Researcher: The target is the exodeoxyribonuclease 7 small subunit from Bacillota.

Target sequence: MTDATTKQKRTFEETLSRLEEVLAKLERTDCPLEEALELFGEGMELVKDSRIKLADVENKIAILLKESGQIAPFEAEEDR

Starting minibinder: SPMSPEEYLRRLMERMARHVFEIIEERPGRAGRIAERLLDRVRDPDADIDEIIELVEELFEEVRREAA

Folding the sequences together gives this model.
């Protein structure tokens, strides 16, 4: 059983959902300043977590593209 | 067409920073200057998010200090 992959996907989507909840609370007209700053801090931690996950995915994709590029593109036209 | 996840996150960051700035802009002093720096850094695509988090914490401490 591979909870890691499922957990990773759920965590990212869950993080975005929490971020949207944070924003909705922050946009309330009666949000006091101290609460707004607490919500902002929580939101920025969620953004940081999300960006780390996105960067990890981008790095893995870049590695795969390098390996593909070495194998596929070279015009397999063996020059001399 | 739907936004990429990275672009969506950038929009949310800017919305949060703008709302905090709008709340604070009527306050003179150091909290307002920190909020201005925060908004400027959020708009910079090369900005380090750890720096942005530190500015949020600095702003939070300043606002709490003024309320005490």
């Amino acid at each position: 059983m591979t909870d890691a992959t499922t957990k990773q996907k759920r965590t990212f989507e869950e993080t975005l959902s929490r971020l949207e909840e944070v924003l909705a609370k922050l946009e309330r007209t009666d949000c006091p300043l101290e609460e707004a700053l607490e919500l902002f801090g929580e939101g920025m931690e969620l953004v940081k977590d999300s960006r780390i996950k996105l960067a990890d995915v981008e790095n893995k994709i870049a590695i795969l593209l390098k390996e593909s590029g070495q194998i596929a593109p070279f015009e397999a036209e063996e020059d001399r | 067409s739907p936004m990429s996840p990275e672009e969506y996150l950038r929009r949310l960051m800017e919305r949060m920073a703008r709302h905090v700035f709008e709340i604070i802009e009527e306050r003179p002093g150091r909290a307002g200057r920190i909020a201005e720096r925060l908004l400027d850094r959020v708009r910079d695509p090369d900005a380090d998010i750890d720096e942005i988090i530190e500015l949020v914490e600095e702003l939070f401490e300043e606002v709490r200090r003024e309320a005490a």

Modeller: Every structure and outcome here is a computed prediction about the interface, with none confirmed by experiment.

Researcher: What happens when the binder takes Leu9 to Val and Arg64 to Met?

Modeller: Predicted binding is essentially unchanged, so the starting design remains the reference. The changes shorten a hydrophobic side chain in helix 1 and remove a positive charge from helix 3. Neither design has a reliable placement on the target, leaving no contacts to compare.

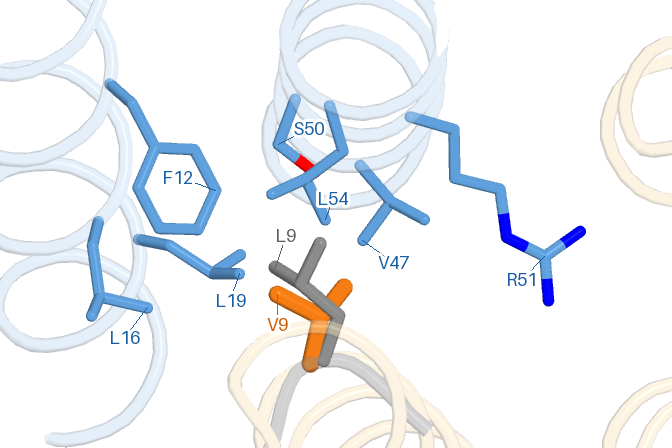
Binder Leu9 to Val near target Val47 and Ser50, with the old side chain gray, the new one orange and target residues blue. These views use one predicted model apiece and draw its polar contacts as dashes; some don't hold up in repeat predictions, and the text doesn't count them.

Researcher: And Met16 to Glu with Ile49 to Val?

Modeller: That pair scores below the reference. It puts a charge in place of a hydrophobic residue in helix 1 and trims a side chain in helix 3. The binder's placement stays uncertain, so contacts cannot explain the loss.

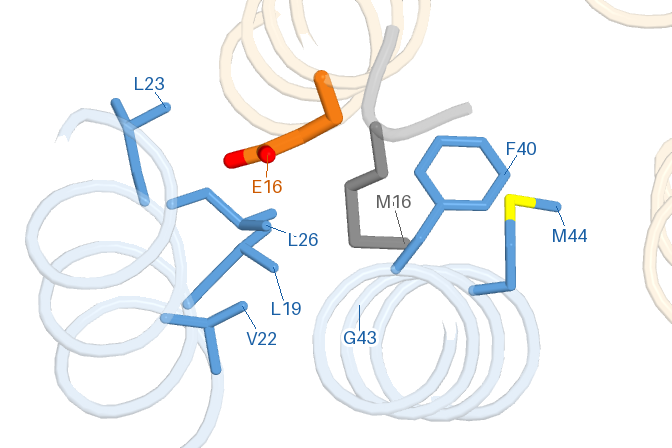
Binder Met16 to Glu, with target Leu23, Leu26 and Phe40.

Researcher: What about Ile52 to Leu, Glu57 to Asp and Leu59 to Ile, all in helix 3?

Modeller: The variant comes out about level and is not kept. It does settle into a defined position, with binder Leu52 against target Met44 and binder Ile59 against target Leu37, while Asp57 finds no lasting partner. A plausible set of contacts need not mean better predicted binding.

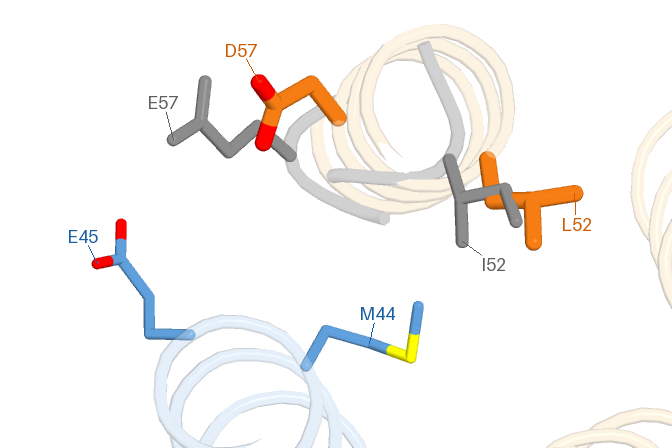
Binder Ile52 to Leu and Glu57 to Asp, with target Met44 and Glu45.

Researcher: How do Ile53 to Phe and Leu59 to Met fare?

Modeller: They leave predicted binding much as it is, and the reference stays. Both helix 3 positions remain hydrophobic but change shape, and no dependable arrangement of the complex emerges.

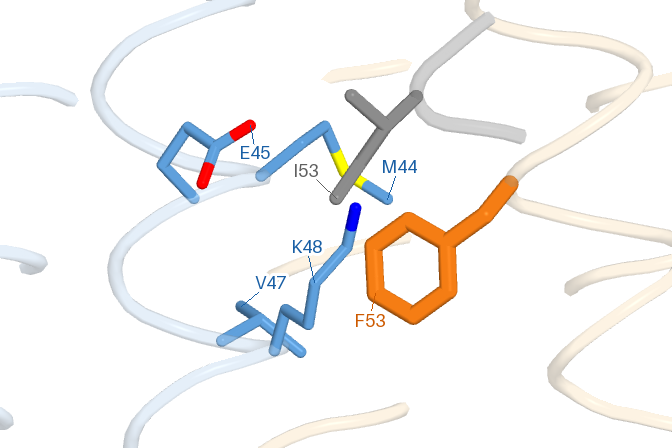
Binder Ile53 to Phe, with target Met44, Glu45 and Lys48.

Researcher: This step combines Met13 to Asn, Met16 to Tyr and Ile53 to Tyr.

Modeller: It is predicted to bind worse. Two flexible methionines in helix 1 give way to an amide and an aromatic ring, and helix 3 gains another ring. With the docking unresolved, the cause remains open.

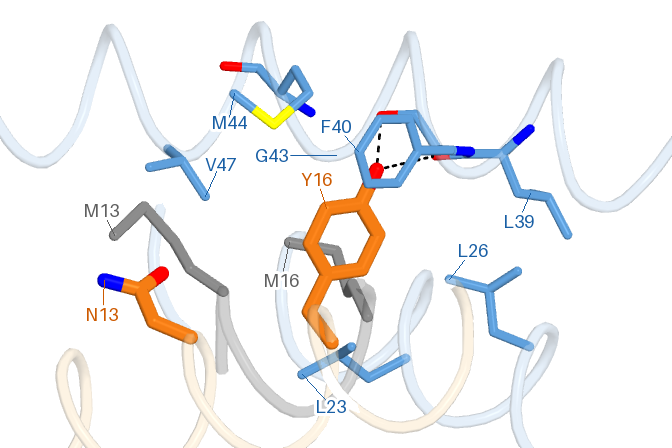
Binder Met16 to Tyr and Met13 to Asn, with target Phe40, Met44 and Val47.

Researcher: What of Glu6 to Trp and Val20 to Trp?

Modeller: They come out behind in the prediction. Tryptophan offers helix 1 a broad hydrophobic surface, but the binder still lacks a clear seat on the target, so no particular contact can be blamed.

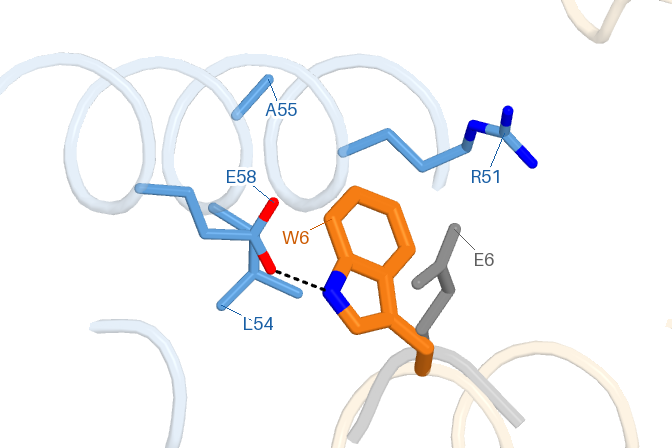
Binder Glu6 to Trp, with target Arg51, Leu54 and Glu58.

Researcher: And Arg15 to Trp with Val63 to Met?

Modeller: Predicted binding is reduced, and the starting design is still the reference. Helix 1 loses a positive charge and helix 3 gains a longer side chain, but the complex is too uncertain to show which matters.

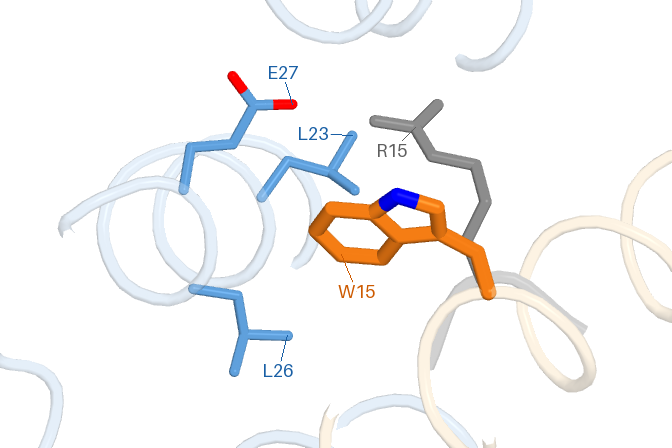
Binder Arg15 to Trp near target Leu23 and Glu27, with the old binder overlaid on the new pose.

Researcher: What follows from His19 to Ser and Phe60 to Lys?

Modeller: Predicted binding is greatly improved, and this design becomes the reference. The previously unplaced binder now has a defined position. Its Ser19, in helix 1, rests against target Leu26, while its Lys60, in helix 3, lies along target Leu37 and forms a salt bridge with target Glu38.

Lysine plausibly suits that spot because its carbon chain can cover a leucine while its charged tip reaches an acid. Serine may fit where histidine is too bulky. The changes arrive together, so neither gets sole credit.

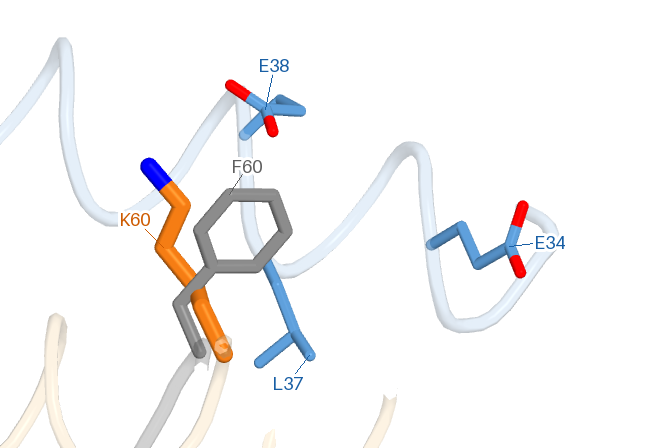
Binder Phe60 to Lys, with target Glu34, Leu37 and Glu38.

Researcher: From there, what do Leu9 to Arg and Ile53 to Gly do?

Modeller: The variant scores far below the new reference. Beforehand, binder Leu9 touches target Ser50, and binder Ile53 meets target Met44 and Glu45. Afterwards, the binder cannot be placed reliably. Arginine may bring charge into a packed region, while glycine removes a side chain and tends to destabilize helices. Either could contribute.

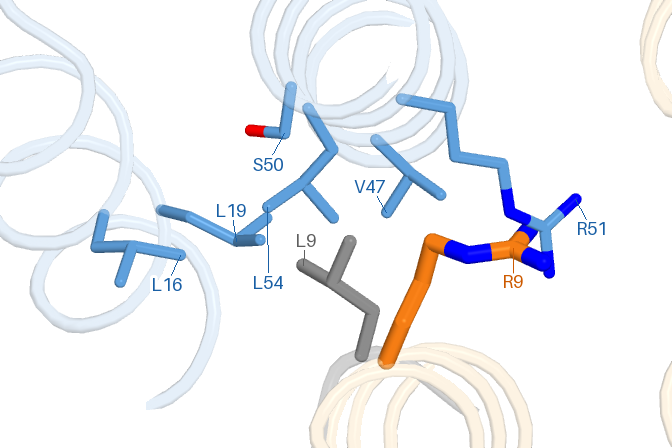
Binder Leu9 to Arg near target Val47 and Ser50, with the variant overlaid on the earlier design's pose.

Researcher: How about Met16 to Tyr, Leu38 to Phe and Asp46 to Tyr?

Modeller: That design is predicted to bind much worse, and the defined docking disappears. In the reference, binder Met16 nestles among target Leu19, Leu23, Leu26, Phe40, Gly43 and Met44. Binder Leu38, in helix 2, also meets target Phe40, whereas the binder's loop residue Asp46 has no consistent contact. A rigid ring may fit the pocket less well than flexible methionine, though that change is not isolated.

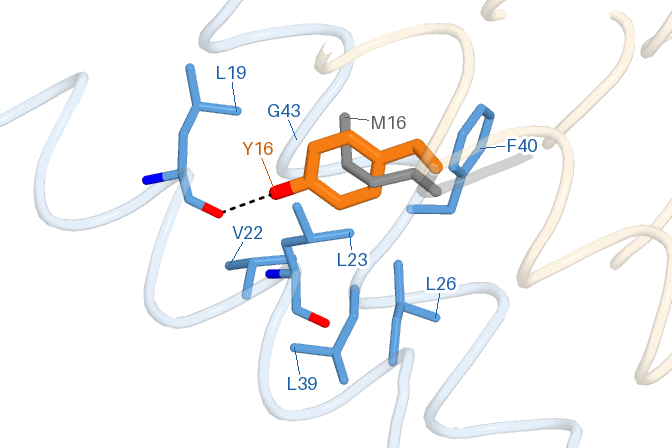
Binder Met16 to Tyr, with target Leu19, Leu23, Leu26 and Phe40.

Researcher: Suppose Leu38 to Phe comes with Ile53 to Gln and Val56 to Asp.

Modeller: Predicted binding is sharply reduced. Binder Phe38 still meets target Phe40, but Asp56 only grazes that ring, which valine had covered. Binder Gln53 leans on target Lys48 instead of Met44 and Glu45. The binder's Met16 and Ala17 lose target Met44 and Phe40 respectively, and its Ile49 shifts from target Val47 to Arg51. Polar side chains probably serve this oily surface poorly, especially aspartate, which is costly to bury.

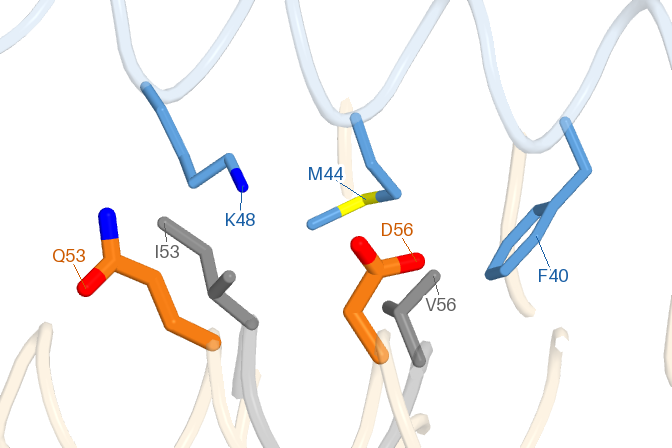
Binder Ile53 to Gln and Val56 to Asp near target Phe40, Met44 and Lys48, with the old binder overlaid on the new pose.

Researcher: What about Leu12 to Val, Glu14 to Asp and Ile23 to Leu, in helix 1?

Modeller: These come out ahead in the prediction, and all three enter the reference. Binder Val12 keeps leucine's contact with target Leu19 and adds target Leu23. The binder's own Leu23 sits against target Leu33, as isoleucine did, and position 14 stays out of steady contact. Finer matching of hydrophobic shapes may explain the gain, but the contributions cannot be separated.

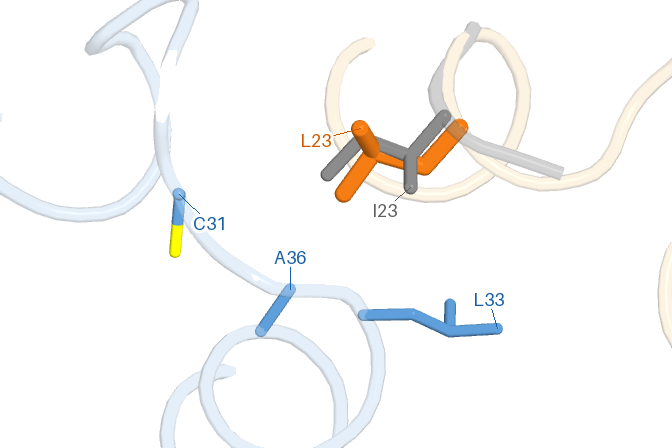
Binder Ile23 to Leu, with target Cys31, Leu33 and Ala36.

Researcher: And Ala17 to Leu with Asp50 to Thr?

Modeller: Predicted binding is about the same, so neither is carried forward. Despite its size, binder Leu17 only brushes target Phe40, where alanine sat closely. Binder Thr50 replaces aspartate's salt bridge to target Lys48 with a hydrogen bond, which may preserve enough of that polar link.

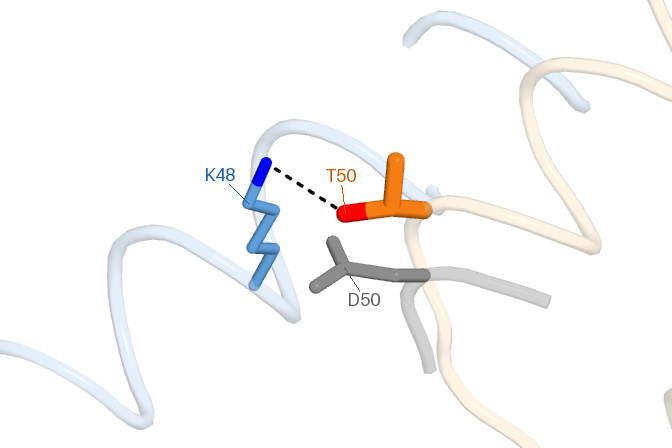
Binder Asp50 to Thr, with target Lys48.

Researcher: What comes of Ser19 to Phe, Val20 to Glu and Ile52 to Leu?

Modeller: The design falls far behind in the prediction. Binder Phe19 reaches target Glu27 and Ala36 as well as Leu26, and binder Leu52 keeps target Met44. However, Glu20 puts an acid against target Phe40, where valine offered a nonpolar surface. Binder Met16, Ala17 and Leu23 lose target Leu26, Phe40 and Leu33 respectively, and binder Glu6 nears the like-charged target Glu58. Buried charge, added bulk or both may be unseating helix 1.

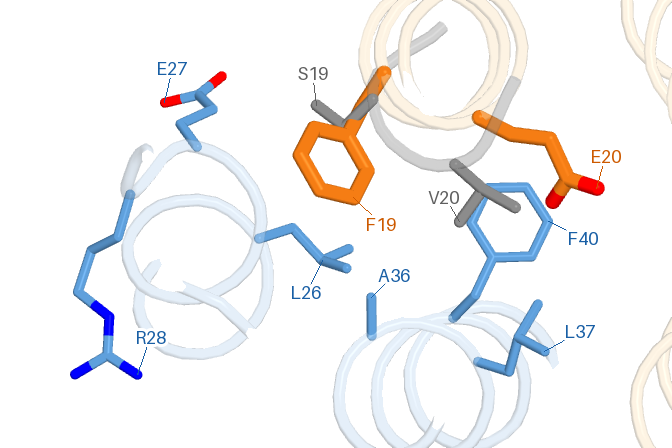
Binder Val20 to Glu and Ser19 to Phe, with target Leu26, Glu27, Ala36 and Phe40.

Researcher: How does the binder take Val12 to Met and Met16 to Trp?

Modeller: It scores far below the reference. Binder Met12 retains valine's partners, target Leu19 and Leu23. Trp16 keeps methionine's partners and adds target Val22, Met44 and Val47, but binder Ser19 loses target Leu26. Touching more residues is no guarantee of fit, and the large ring may crowd the pocket.

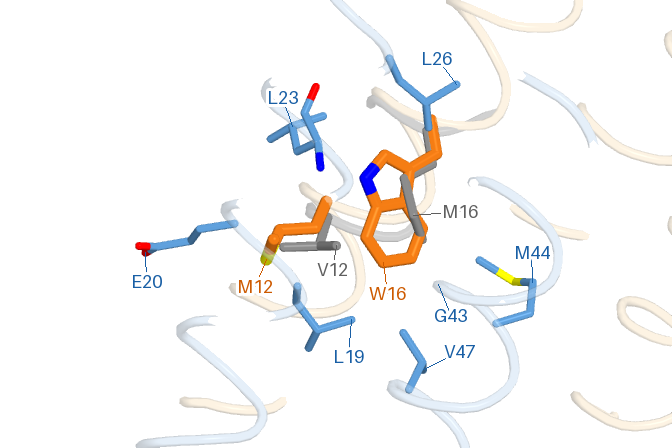
Binder Met16 to Trp and Val12 to Met, with target Leu19, Leu23, Leu26 and Met44.

Researcher: What about Ile49 to Lys and Asp50 to Asn?

Modeller: Predicted binding is much reduced. Binder Ile49 lies against target Val47 and Lys48, whereas Lys49 gives up that packing and brings a positive charge near target Arg51. Asn50 turns the salt bridge to target Lys48 into a hydrogen bond. The threonine variant makes a similar trade without an overall loss, so Lys49 seems the likelier cause.

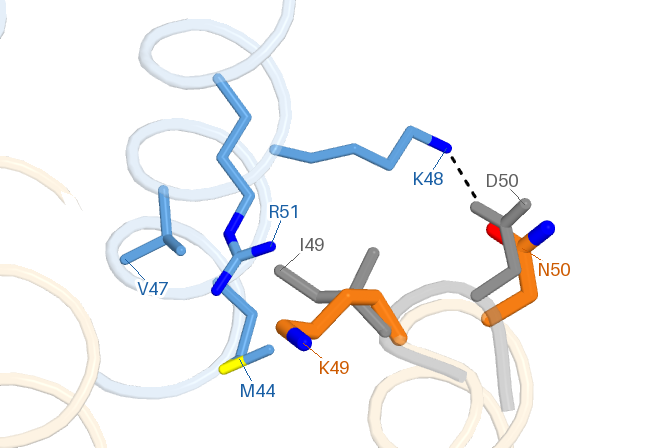
Binder Ile49 to Lys and Asp50 to Asn, with target Val47, Lys48 and Arg51.

Researcher: And Glu25 to Lys with Leu38 to Ile?

Modeller: This design is predicted to bind better and becomes the reference. Binder position 25 has no stable target contact either way, and Ile38 meets target Phe40 just as leucine did. Elsewhere, binder Ile49 gains target Met44, although binder Glu6 approaches target Glu58, another acid. A subtle repacking is possible, but the contacts at the changed positions do not explain the gain.

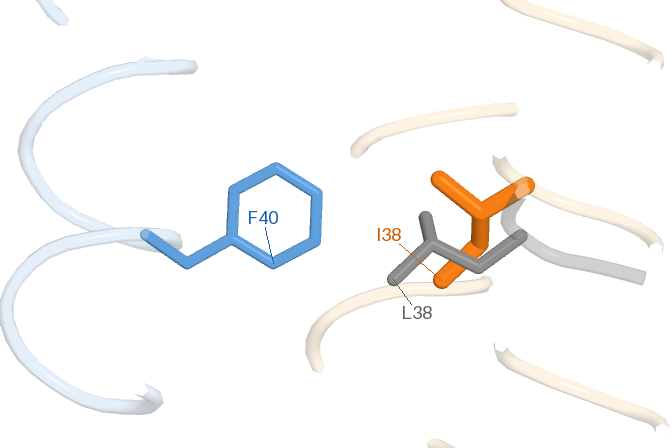
Binder Leu38 to Ile, with target Phe40.

Researcher: What happens with Arg15 to Pro and Ile38 to Ala?

Modeller: The pair comes out far behind in the prediction. Binder Pro15 still touches target Leu23 but lacks arginine's salt bridge to target Glu27, and Ala38 no longer holds target Phe40. Binder Leu9 and Val12 lose target Val47 and Leu23 respectively.

New contacts do not compensate: binder Glu6 leaves target Glu58 for a salt bridge with target Arg51, and binder Tyr8 and Met16 pick up target Leu16 and Leu19. Proline may distort helix 1, compounding the direct losses.

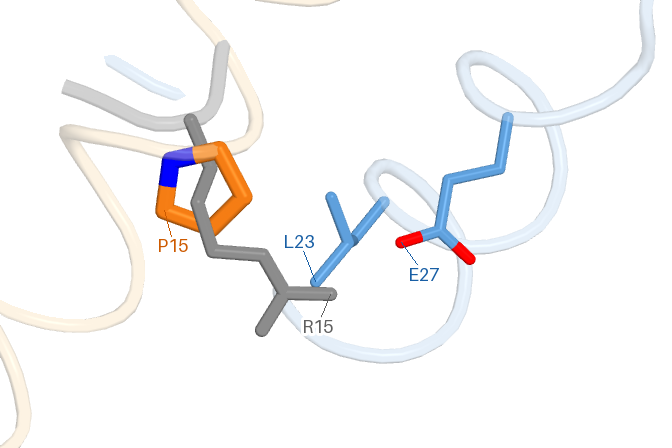
Binder Arg15 to Pro, with target Leu23 and Glu27.

Researcher: Which design is best overall?

Modeller: The one carrying Leu12 to Val, Glu14 to Asp, His19 to Ser, Ile23 to Leu, Glu25 to Lys, Leu38 to Ile and Phe60 to Lys. It is predicted to bind far better than the start, with a confidently modelled interface.

Final sequence: SPMSPEEYLRRVMDRMARSVFELIKERPGRAGRIAERILDRVRDPDADIDEIIELVEELKEEVRREAA

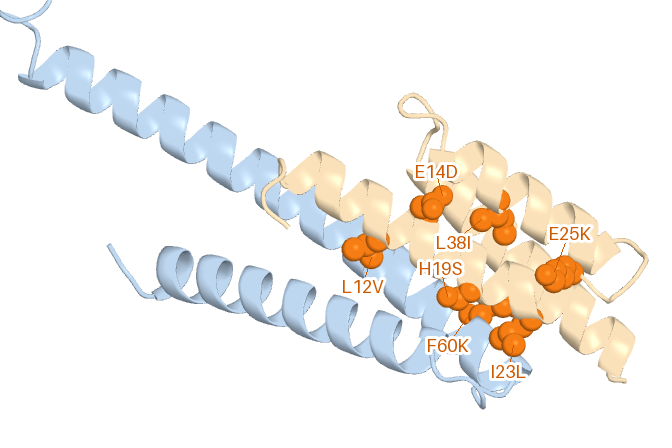
The whole final complex, with the target pale blue, the binder pale orange and side chains that differ from the start as orange spheres.

Researcher: What does this target want from a binder?

Modeller: The predictions favor a closely fitted hydrophobic face built mainly from helices 1 and 3, though the combined changes make each residue's preference an inference. At its center, flexible binder Met16 sits among target Leu23, Leu26, Phe40, Gly43 and Met44. Binder Ala17, Val20, Ile38 and Val56 surround target Phe40, while compact Val12 and Ser19 meet target Leu23 and Leu26.

Moderately sized nonpolar side chains extend that face. Binder Leu9, Met13, Ile49, Ile52 and Ile53 cover the patch around target Met44 and Val47, and binder Leu23, Ile24, Leu59 and Val63 cover target Leu33 and Leu37. Opposite charges pair at the rim: binder Arg15 with target Glu27, binder Asp50 with target Lys48, and binder Lys60 and Arg64 with target Glu38. At binder position 50, a hydrogen bond may suffice.

The predictions favor keeping the binder free of aromatic bulk at 16 and 19, charge at 9, 16, 20, 49 and 56, and proline or glycine within the contacting helices, while leaving 38 and 53 hydrophobic and long enough to reach the target.